# Mutating a nanobody against YedF

The target is the bacterial sulfurtransferase-like selenium metabolism protein YedF: MPMPDSETVLLIPRYGMGNAEPDLQLKVMSTYLKLLDENNLLPAIICFYTEGVKLTVEGSPVLDVLQSLEAKGVRIIVCVNCLTYYDLSDKFRVGIECGLTDIIEAQWHASKVLSL

The starting nanobody, numbered sequentially along its chain, is: QVQLQESGGGLVAAGGSLRLSCAASGNISSAYEMGWYRQAPGKERELVASIWSPHSIYYADSVKGRFTISRDNAKNTVYLAMASLKPEDTAVYYCAAGSIFNLGGGPLTADKYDYWGQGTQVTVSS

This is the structural model for those sequences.
Amino acid sequence: MPMPDSETVLLIPRYGMGNAEPDLQLKVMSTYLKLLDENNLLPAIICFYTEGVKLTVEGSPVLDVLQSLEAKGVRIIVCVNCLTYYDLSDKFRVGIECGLTDIIEAQWHASKVLSL
Amino acid sequence: QVQLQESGGGLVAAGGSLRLSCAASGNISSAYEMGWYRQAPGKERELVASIWSPHSIYYADSVKGRFTISRDNAKNTVYLAMASLKPEDTAVYYCAAGSIFNLGGGPLTADKYDYWGQGTQVTVSS
Repeated sequence: MPMPDSETVLLIPRYGMGNAEPDLQLKVMSTYLKLLDENNLLPAIICFYTEGVKLTVEGSPVLDVLQSLEAKGVRIIVCVNCLTYYDLSDKFRVGIECGLTDIIEAQWHASKVLSL
Repeated sequence: QVQLQESGGGLVAAGGSLRLSCAASGNISSAYEMGWYRQAPGKERELVASIWSPHSIYYADSVKGRFTISRDNAKNTVYLAMASLKPEDTAVYYCAAGSIFNLGGGPLTADKYDYWGQGTQVTVSS
């Protein structure tokens, strides 16, 4: 059974990756996550906050891949205040609602933090 | 302080079923993984099952297909449904909770669980 990398935390603050047209940003994010899943490149924790929480809800193009990562032991935490801001609290479908204190704790315990 | 209380243990014939419950009281954070361990006489405590979310569940090979772990965050309760019980399942079953921030993904080792229940005896007669 593949084991997540206990030292890596991934931060996803946006509905996409990089700075470009929204379609390209989302396509690159989708491909990135798919490749992590397919190659078992598993961070210990993935944190979603601000606009990134939209990737964790019903209708997200990456929902299946996020659920697959979680099934492999990746811990997914989603900013509760950010879900509330976007009126998405009842629509998230992967991970656990957490506060900013939990995201800070993830960052402070990690040896490697990757922000996308 | 967080306290964990197991219930649902008892004596059951081989092939039977039991459902264990573990209620958490106090301020347990949502960033805790919950699990069940068991310890038979003269043996080391072993992980039976753990759960972070419905999509992140671990089972020991010896119970896979027979036991089901689930969690109700609204009630701060974790359950272990045990079916097709065997005499080898006889043990004291312990509920445990541990912060995900002490280790990355995957099942937590026993030394990473912050809170433990008192245990509930399960005895499976042949």

All structures and binding changes here are computational predictions, not experimental observations.

1. Binder Ser30, in CDR1, hydrogen-bonds to the backbone of target Glu97, while neighbouring Ala31 grazes target Cys98 and Asp102. Does Ser30Arg/Ala31Pro make the binder stick better? Yes, predicted binding improves, and this design becomes the incumbent on which further mutations are made. Arg30 forms salt bridges with target Asp102 and Glu105, and Pro31 rests against target Ile77 and Asp102. Binder His55 gains a hydrogen bond to target Gln67, and binder Leu103 meets target Ile45. Charge pairing and a stiffer loop may both contribute.

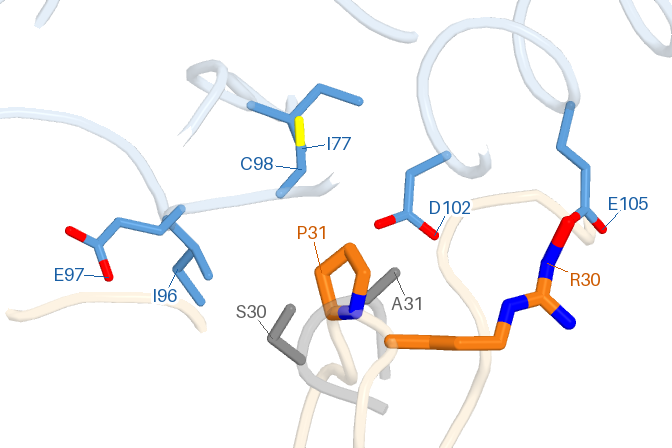
Ser30Arg/Ala31Pro near target Ile77, Asp102 and Glu105, with old side chains gray, new ones orange and target residues blue. The close-ups each come from a single predicted structure, whose polar contacts are dashed; some don't hold up in repeat predictions, and the text doesn't count them.

2. Binder Arg30 and Pro31 sit against target Asp102, and His55, in CDR2, bonds to target Gln67. Does Arg30Ser/Pro31Ile/His55Tyr reduce affinity? Yes, predicted affinity falls sharply, and the incumbent stays. No reliable bound structure emerges, so contacts cannot show which mutation is responsible.

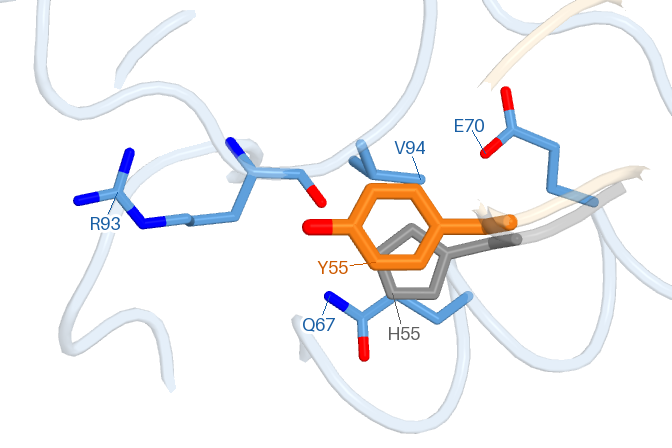
His55Tyr, laid onto the incumbent's pose, near target Gln67, Glu70 and Arg93.

3. Binder Arg30 pairs with target Asp102 and Glu105, while Ile100, in CDR3, lies against target Ile45 and Arg75. How would Arg30Leu/Ile100Tyr change engagement? It greatly weakens modelled engagement, leaving the binder's placement uncertain. Leucine cannot form salt bridges and tyrosine may be too bulky, but neither effect is isolated.

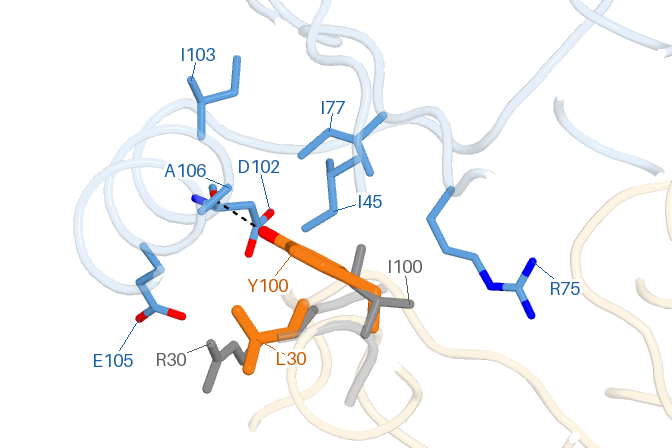
Arg30Leu/Ile100Tyr near target Ile45, Arg75, Asp102 and Glu105.

4. Binder Pro31 touches target Ile77 and Asp102, and Ser53, in CDR2, hydrogen-bonds to target Glu70. True or false: Pro31Ser/Ser53Tyr would boost affinity. False; computed affinity drops steeply, with no dependable pose. Serine may loosen CDR1, and an aromatic ring may not fit where the small Ser53 sits.

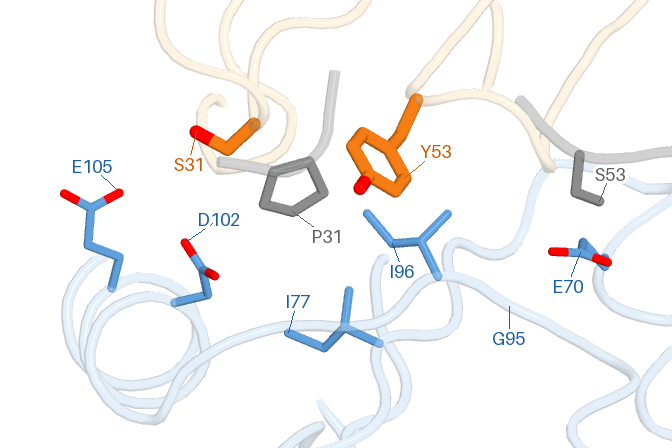
Pro31Ser/Ser53Tyr near target Glu70, Ile77 and Asp102.

5. Binder Trp52, in CDR2, hydrogen-bonds to target Glu70 and lies against it, Arg75, Ile77 and Ile96. Leu103, in CDR3, touches target Ser6 and Ile45. Claim: Trp52Glu/Leu103Asn binds better than the incumbent. Agree or disagree? Disagree; it is predicted to bind far worse. Its contacts are unresolved, but replacing hydrophobic side chains probably sacrifices packing, and Glu52 could repel target Glu70.

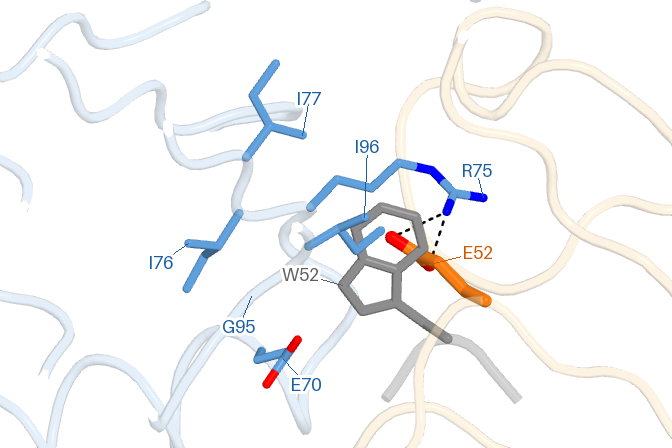
Trp52Glu near target Glu70, Arg75, Ile77 and Ile96.

6. In CDR1, Ser29 brushes target Asp102, and Glu33 forms a salt bridge with target Arg75. Is Ser29Asn/Glu33Tyr favourable or unfavourable for binding? Unfavourable, the prediction says. Asn29 stays peripheral, and Tyr33 merely leans on Arg75, which also loses its hydrogen bond to binder Ser56 and its packing with binder Ile100. Glu33 plausibly holds this arginine in position for other partners.

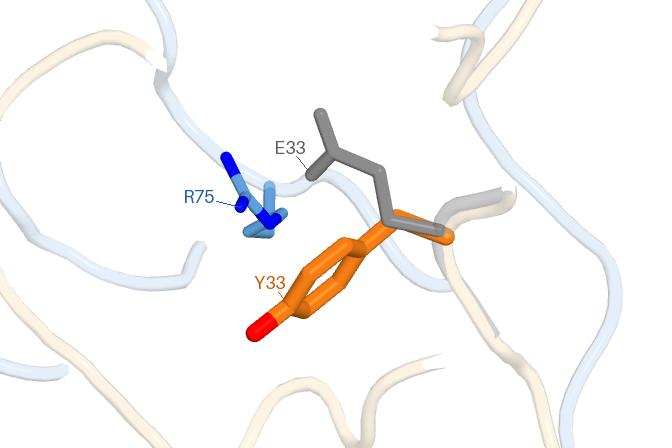
Glu33Tyr beside target Arg75.

7. Binder Arg30 bridges to target Asp102 and Glu105, and binder His55 bonds to target Gln67. Does Arg30Ser/His55Ser make the binder stick better? No, predicted binding stays roughly where it was, and the incumbent is kept. Ser30 only skims Asp102, and binder Leu103 leaves target Ile45. Ser55, however, touches target Gln67 and Glu70 and makes a backbone hydrogen bond with target Ala71. Either these contacts compensate, or the salt bridges contribute little.

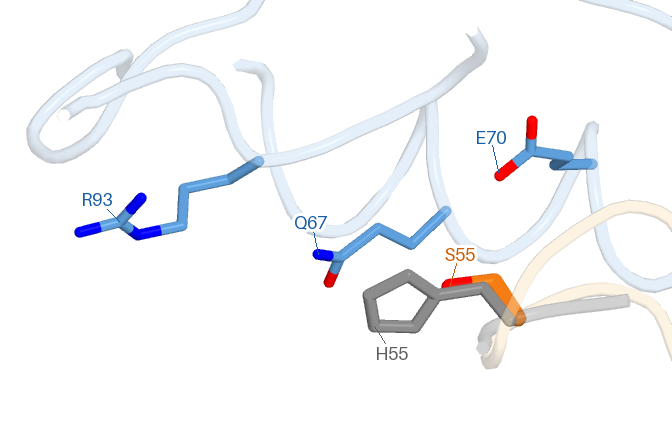
His55Ser near target Gln67, Glu70 and Arg93.

8. Binder Pro31 rests on target Ile77 and Asp102, while Phe101, in CDR3, nestles among target Ile45, Asp102, Glu105 and Ala106. Does Pro31Lys/Phe101Tyr reduce affinity? Yes, modelled affinity decreases greatly, and no trustworthy complex results. Losing proline's rigidity or burying tyrosine's hydroxyl could each be costly.

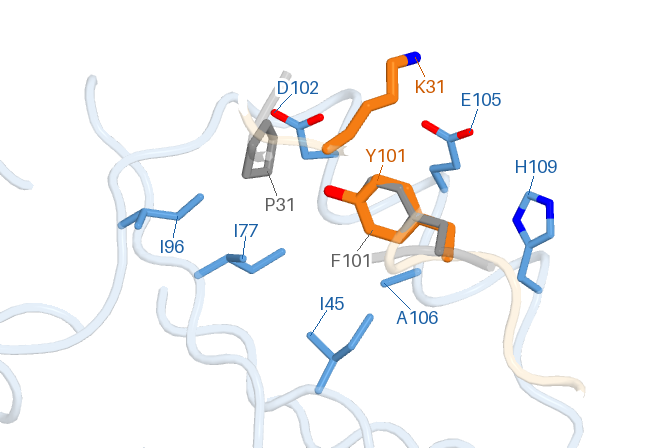
Pro31Lys/Phe101Tyr near target Ile45, Ile77, Asp102 and Ala106.

9. Binder Ser53 hydrogen-bonds to target Glu70, and binder Ser56 to that residue's backbone and to target Arg75. Binder Phe101 covers the patch around target Ile45. How would Ser53Asn/Ser56Lys/Phe101Asn change engagement? Predicted engagement becomes much weaker, without a settled pose. Lysine might repel Arg75, and asparagine at 101 lacks the ring's broad nonpolar face.

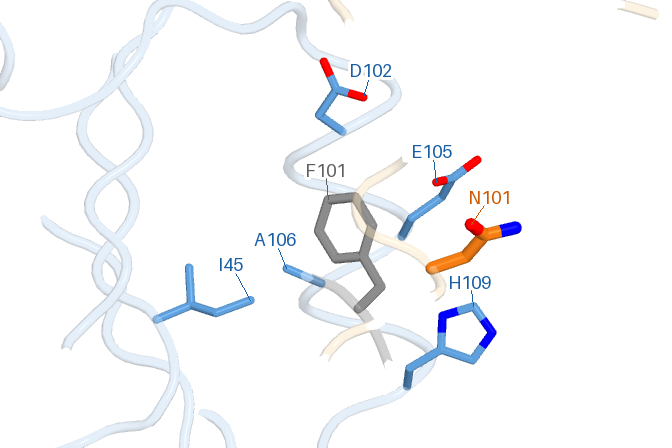
Phe101Asn near target Ile45, Asp102, Glu105 and Ala106.

10. Binder Phe101 and Leu103 share target Ile45, with the leucine also reaching target Ser6. True or false: Phe101Leu/Leu103Phe would boost affinity. False; computed affinity stays about level, and the swap is not kept. Leu101 touches target Glu105 and His109, while Phe103 spreads over target Ser6, Val9, Ala44, Ile45 and His109. Binder Arg30 loses its bridge to target Asp102. The hydrophobic coverage seems to be redistributed without net benefit.

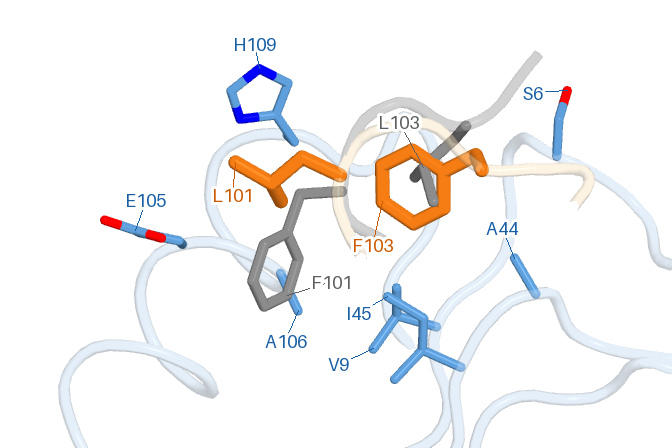
Phe101Leu/Leu103Phe near target Ser6, Ile45, Glu105 and His109.

11. Binder Pro31 and Trp52 both touch target Ile77, and the tryptophan also meets target Glu70, Arg75 and Ile96. Claim: Pro31Lys/Trp52Met binds better than the incumbent. Agree or disagree? Disagree; expected binding is far worse, and the geometry is uncertain. Flexible chains replace rigid rings, possibly costing the shape that fits this surface.

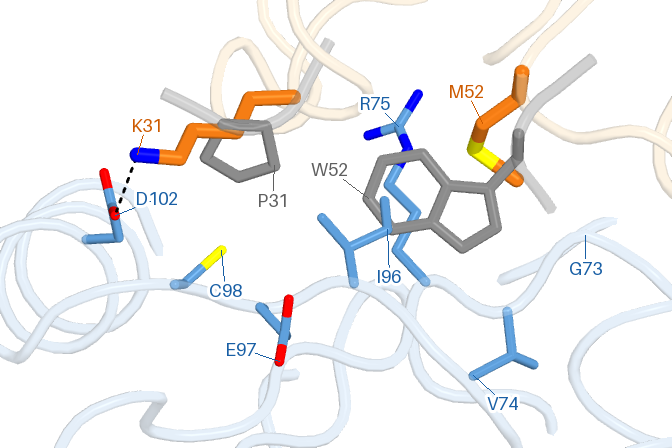
Pro31Lys/Trp52Met near target Arg75, Ile96 and Asp102.

12. Binder Met34, in CDR1, has no lasting target contact, while His55 bonds to target Gln67. Is Met34Thr/His55Tyr favourable or unfavourable? Unfavourable for predicted binding. Tyr55 lies against target Arg93 instead, and Thr34 stays out of contact. The larger ring may fit poorly beside Gln67, though Thr34 could also disturb the nanobody internally.

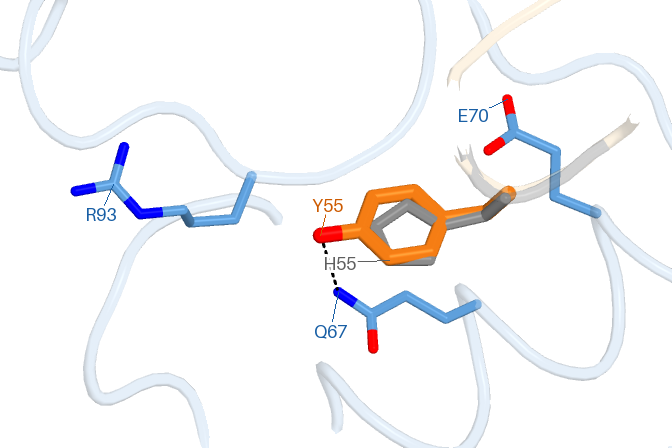
His55Tyr near target Gln67, Glu70 and Arg93.

13. Binder Pro31 and Phe101 both lie against the acidic target Asp102. Does Pro31Arg/Phe101Tyr make the binder stick better? No, modelled binding is much worse, with no credible pose. As with lysine, a positive charge near this acid apparently cannot offset what the paired mutations cost.

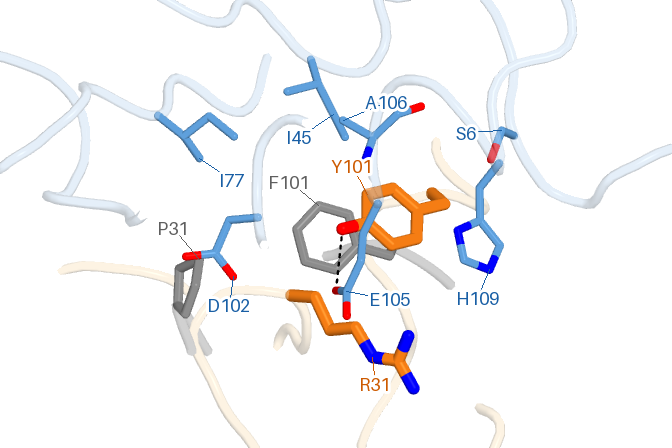
Pro31Arg/Phe101Tyr near target Ile45, Ile77, Asp102 and Glu105.

14. Binder Pro31 also covers nonpolar target Ile77, as Phe101 covers target Ile45 and Ala106. Does Pro31Glu/Phe101Tyr reduce affinity? Yes, predicted affinity falls heavily, and contacts cannot be assigned. Since either charge at 31 fares poorly, the lost proline, the added hydroxyl or both are likelier causes than the sign of the charge.

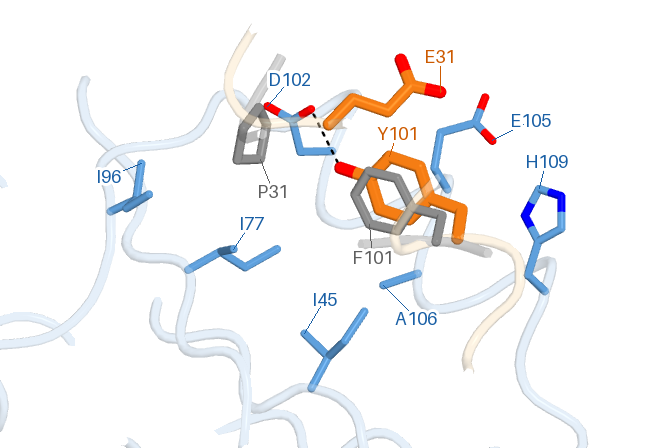
Pro31Glu/Phe101Tyr near target Ile45, Ile77, Asp102 and Ala106.

15. Binder Trp52 and Ser53 both hydrogen-bond to target Glu70, with the tryptophan also against target Arg75, Ile77 and Ile96. How would Trp52Tyr/Ser53Thr change engagement? It strengthens predicted engagement, making this the incumbent. Tyr52 stays against Glu70, Arg75 and Ile96 but now hydrogen-bonds to the backbone of target Ile76. Thr53 keeps the Glu70 bond and adds packing against target Glu70, Gly95 and Ile96, although binder Leu103 slips off target Ile45. The smaller ring and extra methyl probably fit more snugly together.

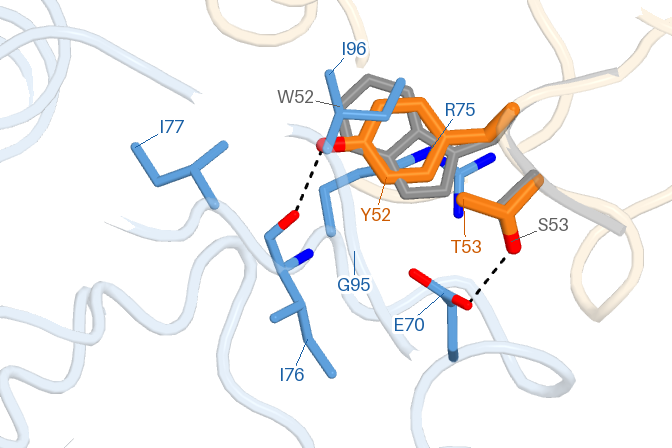
Trp52Tyr/Ser53Thr near target Glu70, Ile76, Gly95 and Ile96.

16. Binder Pro31 now touches target Ile77, Ile96, Cys98 and Asp102, and binder Tyr52 bonds to target Ile76. True or false: Pro31Gly/Tyr52Trp would boost affinity. False; computed affinity plunges, leaving no reliable structure. Tryptophan is tolerated in earlier designs, so suspicion falls on flexible glycine, though Trp52 might also crowd binder Thr53.

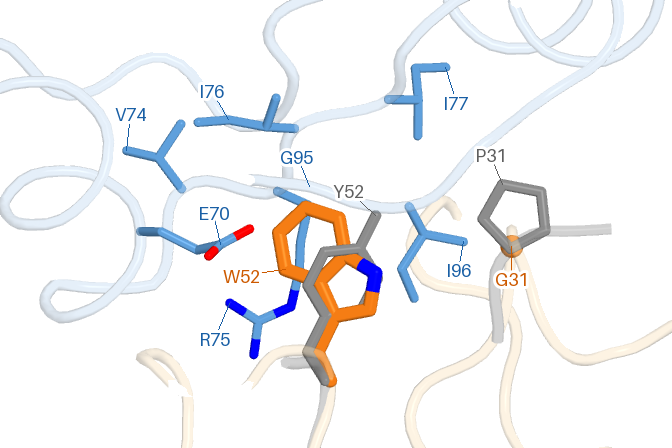
Pro31Gly/Tyr52Trp, laid onto the incumbent's pose, near target Glu70, Ile76, Ile77 and Ile96.

17. Binder Arg30 pairs with target Asp102 and Glu105, Pro31 covers the target's Ile77 patch, and His55 bonds to target Gln67 and Ala71. Claim: Arg30Ser/Pro31Gly/His55Tyr binds better than the incumbent. Agree or disagree? Disagree; it is predicted to bind far worse, in no well-defined orientation. Ser30 and Tyr55 each appear in less damaged designs that retain Pro31, which again suggests that the proline matters.

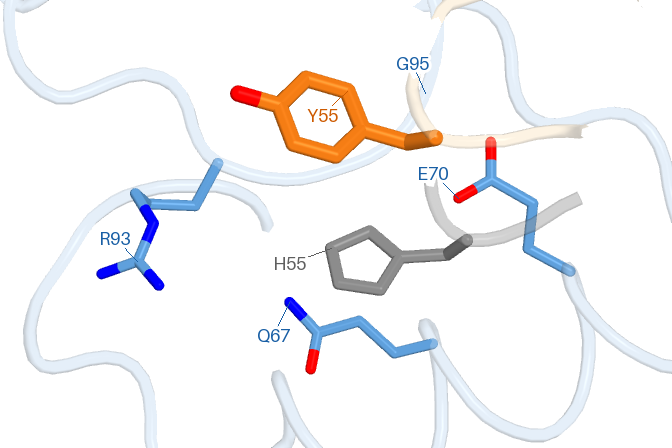
His55Tyr near target Gln67, Glu70, Arg93 and Gly95.

18. In CDR3, Leu103 now only brushes target Arg75, Gly104 skims target Pro4 and Ser6, and Pro107 has no consistent target partner. Is Leu103Arg/Gly104Leu/Pro107Arg favourable or unfavourable? Strongly favourable for predicted binding, and it becomes the incumbent. Leu104 settles against target Ser6, Ile45 and His109, whereas Arg103 makes no stable contact and Arg107 just grazes Arg75. Binder Gly106 gains a backbone hydrogen bond to Arg75. Target Glu70 gains packing from binder His55 but loses it from binder Tyr52, and binder Ser56 gives up its hydrogen bonds to the target. Hydrophobic burial of Leu104 is a plausible driver, but it cannot be separated from the other loop changes.

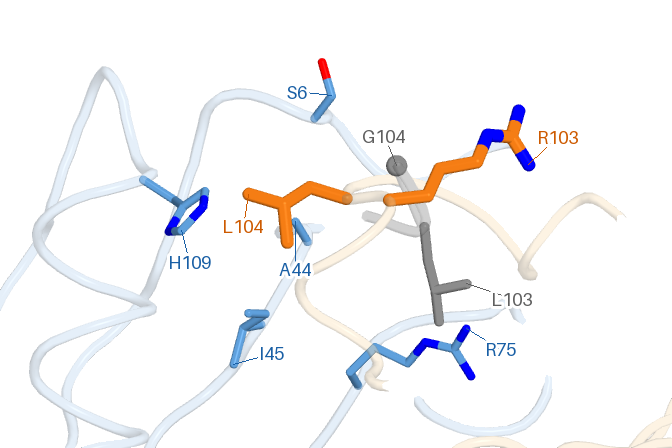
Leu103Arg/Gly104Leu near target Ser6, Ile45, Arg75 and His109.

The best design overall is design 18, which carries Ser30Arg/Ala31Pro/Trp52Tyr/Ser53Thr/Leu103Arg/Gly104Leu/Pro107Arg. It has a confidently modelled interface and is predicted to bind far better than the starting nanobody. Its sequence is: QVQLQESGGGLVAAGGSLRLSCAASGNISRPYEMGWYRQAPGKERELVASIYTPHSIYYADSVKGRFTISRDNAKNTVYLAMASLKPEDTAVYYCAAGSIFNRLGGRLTADKYDYWGQGTQVTVSS

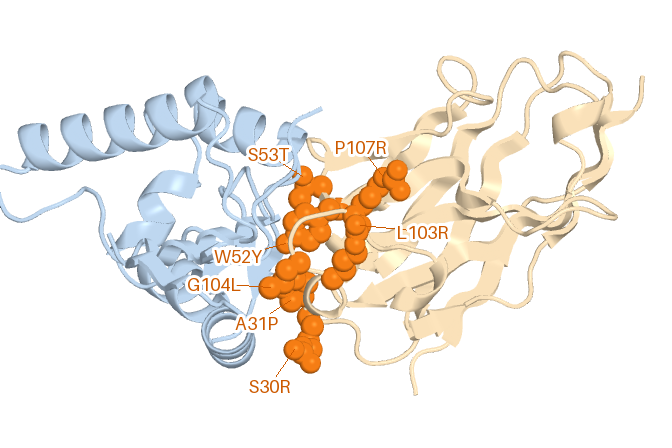
The whole final complex, with the target pale blue, the binder pale orange and side chains that differ from the start as orange spheres.

What does YedF want from a binder? Every design combines mutations, so the preference at each position is an inference. In CDR1, the predictions favour proline at 31 against target Ile77, Ile96 and Cys98, and an acid at 33 facing target Arg75. Arginine at 30 complements target Asp102 and Glu105 but appears replaceable.

In CDR2, they favour an aromatic ring at 52 against target Arg75 and Ile96, and a small hydroxyl-bearing residue at 53 for target Glu70, best as tyrosine with threonine. Histidine or serine suits 55, beside target Gln67. In CDR3, they favour hydrophobic cover around target Ile45, Ala106 and His109, supplied by binder Phe101 and Leu104, while binder Ile100 and the Gly106 backbone hold target Arg75.

The predictions argue against replacing binder Pro31, removing the acid at 33 or the ring at 52, placing tyrosine at 53, 55 or 100, and adding a polar group at 101.